An isoleucine on a helix of the target stood out at this site, with four binder side chains gathered around it in the starting model. The target was a bacterial PIN domain-containing protein, and the binder was a 64-residue minibinder that met it with two helices.

Target sequence: MSYLLDTHVFLWALSNPDRIRSEIRALILNPLYPVFISAISAVEISIKQTLGKLQAPNNLEQEIEKRGFQTLALEYRHGARLRHLPNHHQDPFDRLLLAQALEESLTLITHDKKLTSYSAKVLLT

Starting binder sequence: SSELKKRAPRAFIRFVRRQEKKGGEESDFKLVRFVNRFPELMKRIENGEDDEAAEALIEFFESN

Predicted starting complex, target first:
Amino acid sequence: MSYLLDTHVFLWALSNPDRIRSEIRALILNPLYPVFISAISAVEISIKQTLGKLQAPNNLEQEIEKRGFQTLALEYRHGARLRHLPNHHQDPFDRLLLAQALEESLTLITHDKKLTSYSAKVLLT
Amino acid sequence: SSELKKRAPRAFIRFVRRQEKKGGEESDFKLVRFVNRFPELMKRIENGEDDEAAEALIEFFESN
């Protein structure tokens, strides 16, 4: 019962929570369920914001803390997990997030339907 | 510099895709190492610090 948000769901939780399904929004607001934000998301935001493809608040660590979310560091074992994933999706950040979720036994919350083909531990919102 | 600021993310994305495609233990290690280091690179570029070191790392991404 621990969750990892993909980058877009994290940004929705900050700025557009109504875009998250109400039952999933209730899960991520419940203090009994740990919710993680990956270091991979910080890198993705930095890249896409610099390229003009995404807008995000400047103080992501403070926003994570305010919501009771936890940060999750990227470790070698997360990268090694990629070898066991089918190559169904071309976005390397989404594949890294999925690999990290599987290795850490987290449920990945995503709006990307393509990721549900990898595992039952993907929750579509 | 403005040029490095745009060049670095593009070079890094291509580098990540090449490592993912190659696969294997060396590529897994490079992926994790440089995903973890990328935010520091961007801070250095944004602050105008040590452009020569930043440019060298970007060239590494472009050739690996």

All structures and binding outcomes here were predictions, with no experimental measurement behind them. Each variant was built on and compared with the reference, meaning the best design up to that point. Replacements always refer to the binder.

## Variant 1: Glu20Tyr, Gly24Gln, Pro39Phe

Glu20, in helix 1, lay against the target's Pro92 and formed a salt bridge with its Arg95. Gly24, in a loop, grazed the target's Arg83, and Pro39, in helix 2, met its Val43. Model output for this variant showed greatly impaired binding, with no dependable placement. Three larger side chains may have crowded the interface, though none could be singled out.

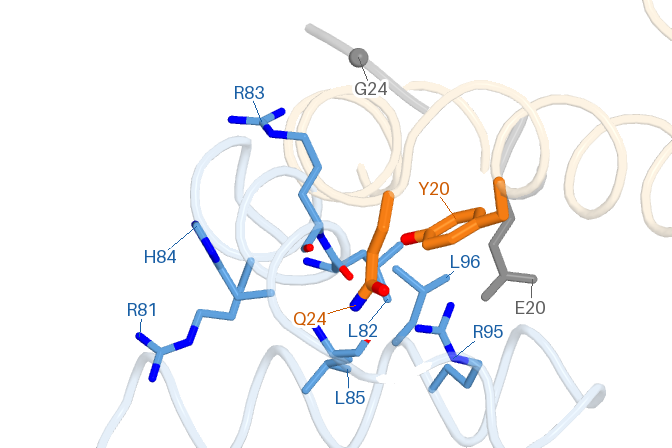
Glu20Tyr and Gly24Gln laid onto the earlier pose near the target's Arg83 and Arg95, with old side chains gray, new ones orange and target residues blue. These views use one predicted model apiece and draw its polar contacts as dashes; some don't hold up in repeat predictions, and the text doesn't count them.

## Variant 2: Pro9Ala, Phe12Ala, Val35Leu

In helix 1, Pro9 touched the target's Ile47, Thr50 and Leu51, and Phe12 its Ile47. In helix 2, Val35 touched its Leu74. Predicted affinity went up, and this variant became the reference. Both alanines kept their partners, while Leu35 added the target's Val43. The binder's Ile13 and Leu31 also reached the target's Phe93 and Leu96, respectively. Less bulk on one helix and more reach on the other may have seated the binder better.

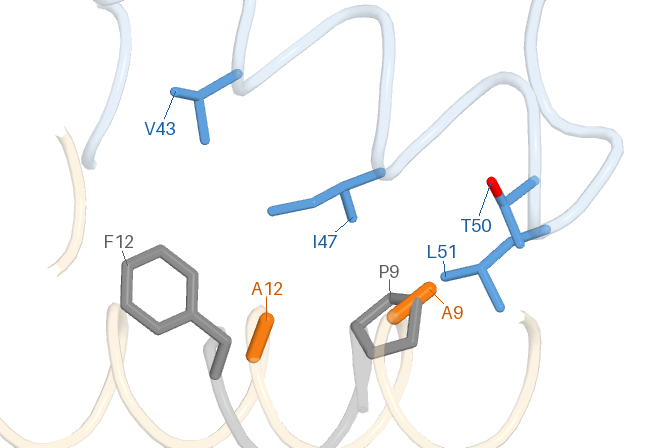
Pro9Ala and Phe12Ala beside the target's Val43, Ile47, Thr50 and Leu51.

## Variant 3: Asp28Phe

Asp28, in helix 2, rested on the target's Gly79 and Ala80 and formed a salt bridge with its Arg83. With Asp28Phe, modelled binding went down. The ring met the target's Tyr76, Gly79 and Leu82, but this nonpolar contact apparently did not repay the lost charge pair.

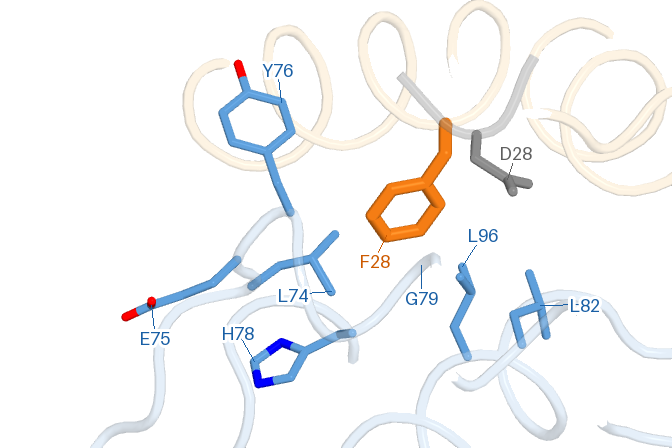
Asp28Phe with the target's Tyr76, Gly79 and Leu82.

## Variant 4: Met42His

Met42, in helix 2, leaned on the target's Thr50. As a result of Met42His, predicted affinity was lost. The histidine touched the target's Ser46 and hydrogen-bonded to Thr50, but the binder's Ile13 left the target's Phe93. A rigid polar ring probably fitted less well than flexible methionine, despite the new bond.

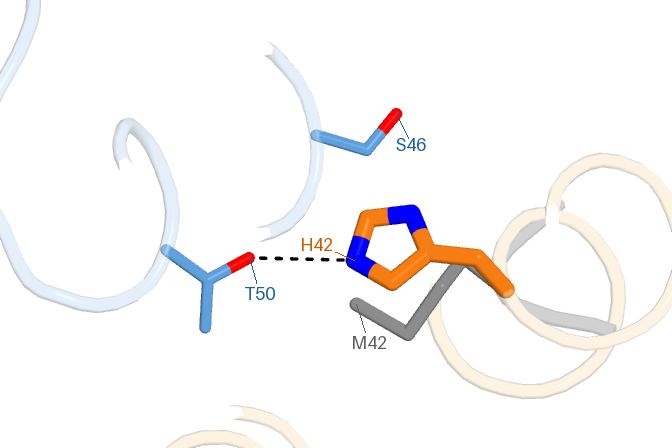
Met42His beside the target's Ser46 and Thr50.

## Variant 5: Ala9Gly, Leu31Ile

Ala9 sat against the target's Ile47, Thr50 and Leu51, and Leu31, in helix 2, against its Leu96. Set against the reference, this variant was computed to bind less well. Ile31 kept its partner, but Gly9 only brushed Ile47 and Leu51, and the binder's Ile13 lost the target's Phe93. Glycine offers no methyl group and tends to loosen helices, which made it a plausible but unisolated cause.

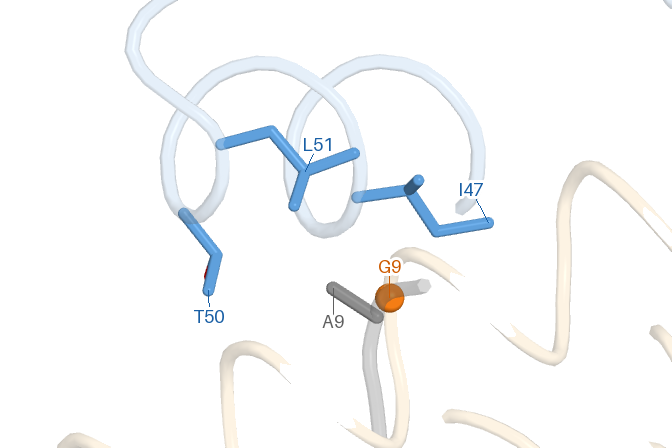
Ala9Gly facing the target's Ile47, Thr50 and Leu51.

## Variant 6: Arg17Leu, Leu35Val

Arg17, in helix 1, lay on the target's Pro92, and Leu35 spanned its Val43 and Leu74. Model output for the pair showed impaired binding. Leu17 kept Pro92, while Val35 kept both partners and added the target's Ala39 and Ile40. The binder's Phe34 gained the target's Val43, but Leu31 lost its hold on Leu96. The contacts did not clearly explain the decline.

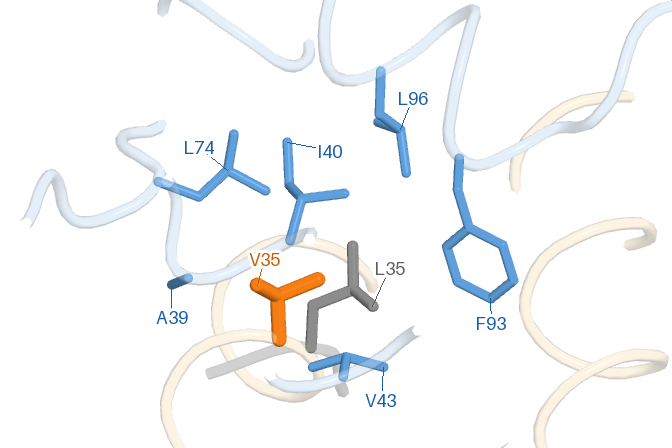
Leu35Val among the target's Ala39, Ile40, Val43 and Leu74.

## Variant 7: Leu35Glu

Here Leu35, between the target's Val43 and Leu74, was replaced alone. Predicted affinity for the Leu35Glu variant went down sharply, and the complex could not be modelled reliably. The likely cause was the cost of burying a carboxylate among hydrophobic side chains.

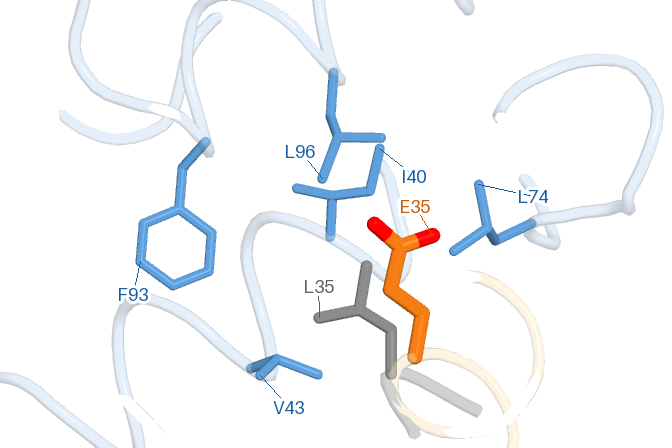
Leu35Glu laid onto the earlier pose near the target's Ile40, Val43, Leu74 and Phe93.

## Variant 8: Val16Asn, Glu20Asn, Leu31Gly

Val16, in helix 1, and Glu20 both touched the target's Pro92, with Glu20 also paired to its Arg95. Leu31 met its Leu96. With these replacements, expected binding fell steeply, and the binder's position became uncertain. Losing two nonpolar side chains and a charge pair together, while adding poor helix formers, probably cost too much.

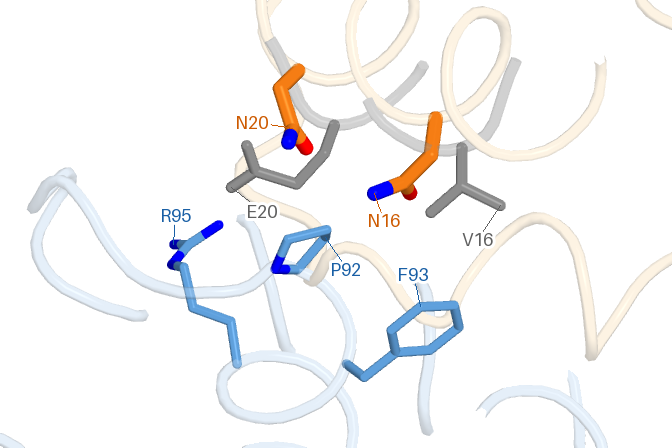
Glu20Asn and Val16Asn laid onto the earlier pose by the target's Pro92, Phe93 and Arg95.

## Variant 9: Val16Trp, Asp28Gln

Val16 rested on the target's Pro92, and Asp28 lay by its Gly79 and Ala80, paired with Arg83. As a result of the two replacements, much predicted affinity was lost, and no trustworthy arrangement emerged. Tryptophan may have been too large, and neutral glutamine could not form the salt bridge. Either could have contributed.

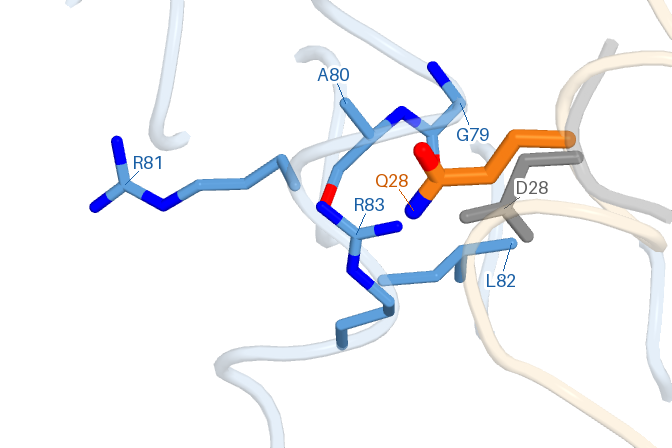
Asp28Gln laid onto the earlier pose near the target's Gly79, Ala80 and Arg83.

## Variant 10: Lys6Ser, Ala12Phe, Val32Asn

Lys6, in helix 1, skimmed the target's Thr50 and Leu51, and Ala12 touched its Ile47. Val32, in helix 2, covered its Leu74, Glu75 and Tyr76. Compared with the reference, this variant's modelled binding was far inferior. Ser6 remained peripheral and Phe12 added the target's Val43, but Asn32 kept only Tyr76, and the binder's Leu31 lost the target's Leu96. Restored bulk at 12 or an amide at 32 may have unsettled helix 2.

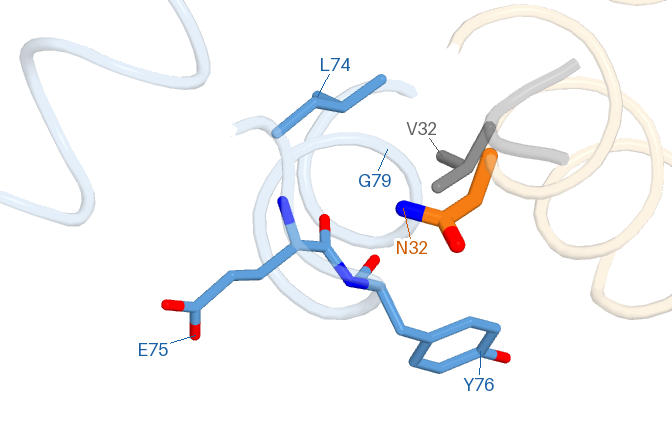
Val32Asn beside the target's Leu74, Glu75 and Tyr76.

## Variant 11: Lys5Arg, Phe29Val

Lys5, in helix 1, just reached the target's Thr50, while Phe29, in helix 2, pressed against its Tyr76. Model output for this pair showed impaired binding. Arg5 stayed as marginal as the lysine, and Val29 hardly reached Tyr76. Loss of the contact between the two aromatic rings was the likelier explanation.

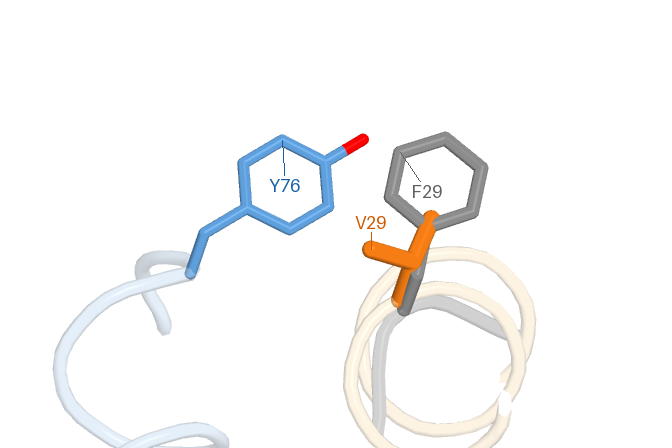
Phe29Val next to the target's Tyr76.

## Variant 12: Met42Ala

Met42 supplied a long nonpolar side chain against the target's Thr50. Predicted affinity for the Met42Ala variant dropped greatly, leaving no credible binding geometry. Alanine suits helices, so the missing side chain was the probable cause. One target contact scarcely explained so large an effect, and methionine may also have supported the binder's fold.

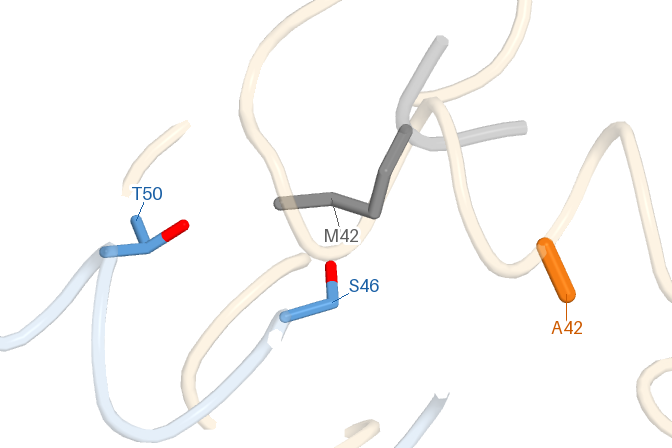
Met42Ala laid onto the earlier pose beside the target's Ser46 and Thr50.

## Variant 13: Lys6Arg, Ala9Glu

Lys6 lay at the fringe of the target's Thr50 and Leu51, while Ala9 nestled against both and against Ile47. With this pair, computed binding went far down, and the binder could not be placed with confidence. Lys6Arg was conservative, so suspicion fell mainly on putting a larger, charged glutamate into a mostly nonpolar spot.

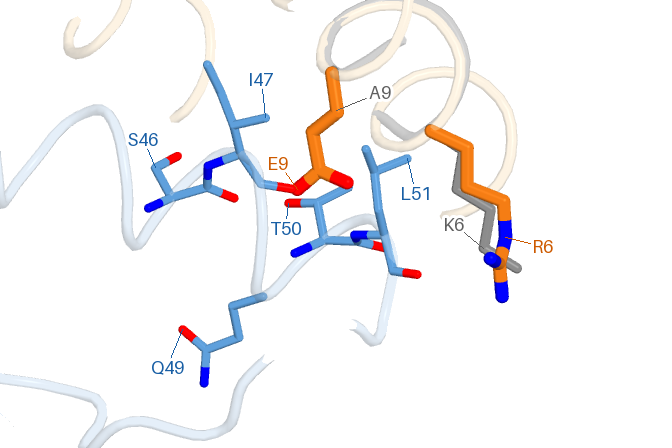
Ala9Glu and Lys6Arg laid onto the earlier pose near the target's Ile47, Thr50 and Leu51.

## Variant 14: Glu20His

Glu20 touched the target's Pro92 and Arg95, forming a salt bridge with the latter. As a result of Glu20His, predicted affinity was gained, and this variant became the reference. His20 kept both neighbors without the salt bridge, which had evidently been dispensable. A compact ring may have lain better against proline and arginine, at a lower cost in shed water.

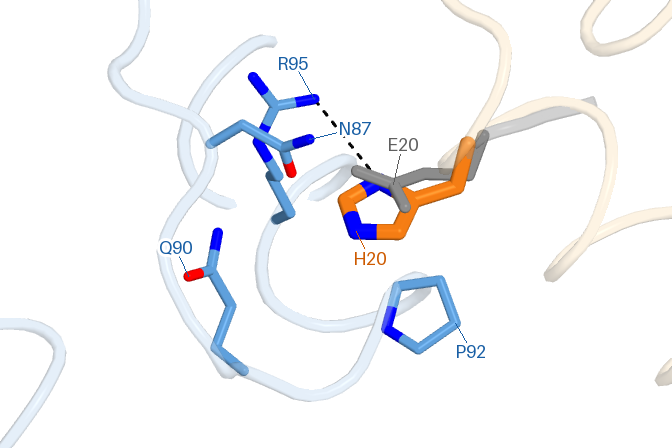
Glu20His with the target's Asn87, Gln90, Pro92 and Arg95.

## Variant 15: Arg17Glu, Leu31Lys

In the new reference, Arg17 only grazed the target's Pro92, and Leu31 its Leu82. Set against that design, this variant's predicted binding was about the same, and it was not carried forward. Glu17 had no lasting target contact, and Lys31 still brushed Leu82. Both positions were probably exposed enough to accept these charges.

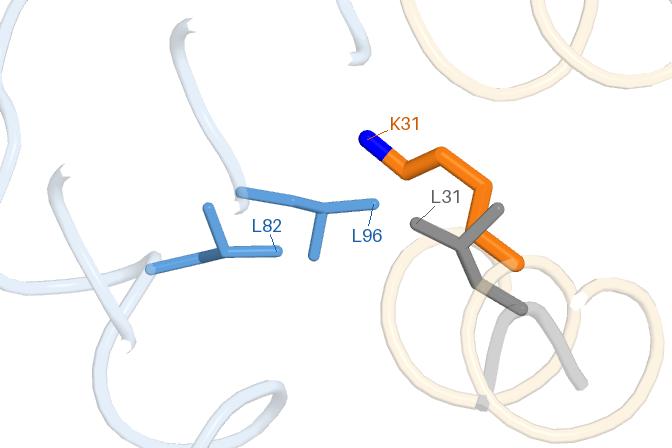
Leu31Lys near the target's Leu82 and Leu96.

## Variant 16: Lys6Ser, Phe38Asn, Met42Pro

Lys6 skirted the target's Thr50 and Leu51. In helix 2, Phe38 covered its Val43 and Ile47, and Met42 met its Thr50. Model output showed severely impaired binding and no reliable complex. Asparagine removed a broad hydrophobic surface, and proline could have distorted the helix, but their effects were not separated.

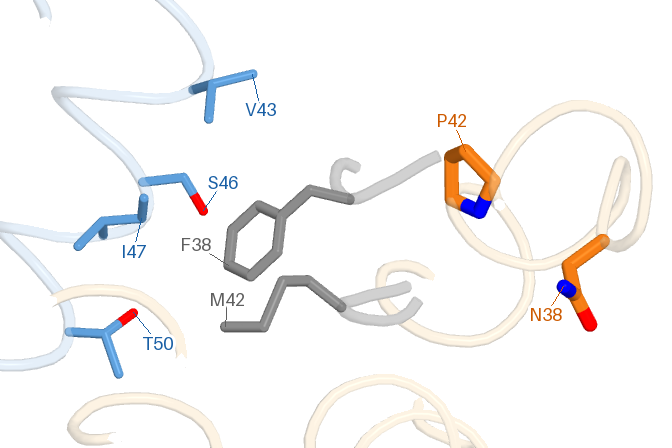
Met42Pro and Phe38Asn laid onto the earlier pose by the target's Val43, Ser46, Ile47 and Thr50.

## Variant 17: Val32Thr, Asn36Leu

Val32 touched the target's Leu74, Glu75 and Tyr76, and Asn36, in helix 2, hydrogen-bonded to the backbone of Leu74. Predicted affinity stayed about the same, so the reference was retained. Thr32 met the target's Tyr76 and Gly79, and Leu36 its Leu74 and Tyr76. The binder's His20 gained hydrogen bonds to the target's Asn87, and Asp28 a salt bridge to its Arg95. These gains may merely have offset the lost backbone bond.

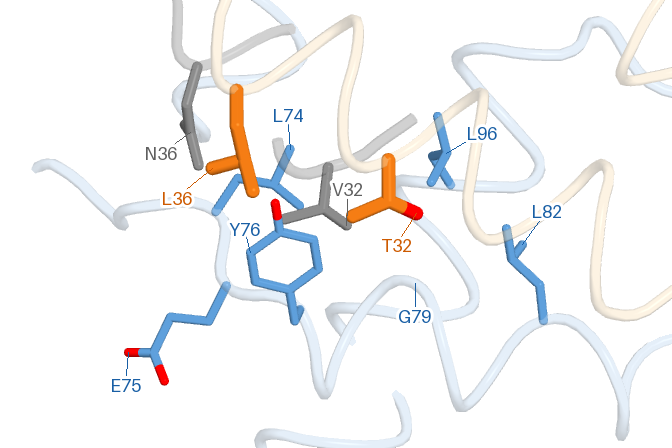
Val32Thr and Asn36Leu along the target's Leu74, Tyr76 and Gly79.

## Variant 18: Val16Ala, Leu31Met

Val16 lay against the target's Pro92 and Phe93, while Leu31 lightly touched its Leu82. With this pair, modelled binding went up, and the variant became the reference. Ala16 kept only Pro92, and Met31 brushed Leu82 and Pro92. The binder's Arg17, His20 and Phe29 settled against the target's Pro92, Gln90 and Gly79, respectively, although Leu35 left Leu74. The smaller alanine may have let helix 1 approach more closely, but neither replacement was tested alone.

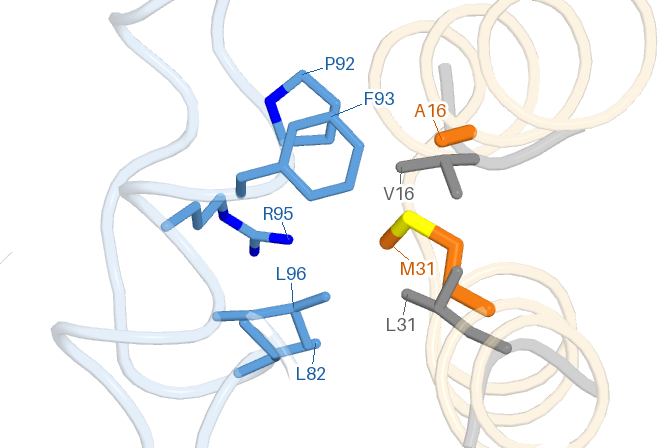
Val16Ala and Leu31Met near the target's Leu82, Pro92 and Phe93.

## What the predictions favored

The best design was variant 18, carrying Pro9Ala, Phe12Ala, Val16Ala, Glu20His, Leu31Met and Val35Leu. It was predicted to bind far better than the start, with a confidently modelled interface.

Final binder sequence: SSELKKRAARAAIRFARRQHKKGGEESDFKMVRFLNRFPELMKRIENGEDDEAAEALIEFFESN

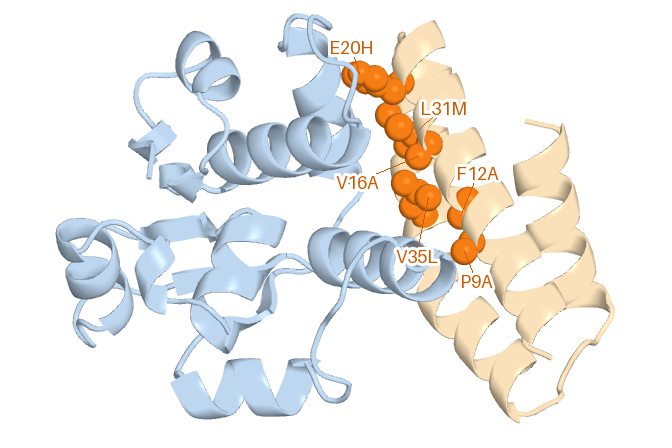
The whole final complex, with the target pale blue, the binder pale orange and side chains that differ from the start as orange spheres.

The predictions favored small nonpolar residues on helix 1, with alanine at 9 and 12 against the target's Ile47 and at 16 against its Pro92, although each arrived alongside other replacements. The binder's Ile13 spanned the target's Ile47 and Phe93. Histidine at 20, beside the target's Gln90, Pro92 and Arg95, was the only replacement that improved predicted binding by itself.

On helix 2, the models favored substantial hydrophobic side chains: Phe29 at the target's Tyr76, Leu35 at its Ile40, Phe38 over its Val43 and Ile47, and Met42 at its Thr50. Val32 and Asn36 held the target's Leu74, though threonine and leucine together did about as well. Aspartate was preferred to phenylalanine at 28, and an acid near the target's Arg83 persisted, finally supplied by the binder's Glu25. Positions 17 and 31 tolerated the charges tried there.

Single replacements argued against glutamate at 35 and against alanine or histidine at 42. Combined replacements argued, less firmly, against glycine or glutamate at 9, bulk at 12 or 16, and giving up the aromatic rings at 29 and 38.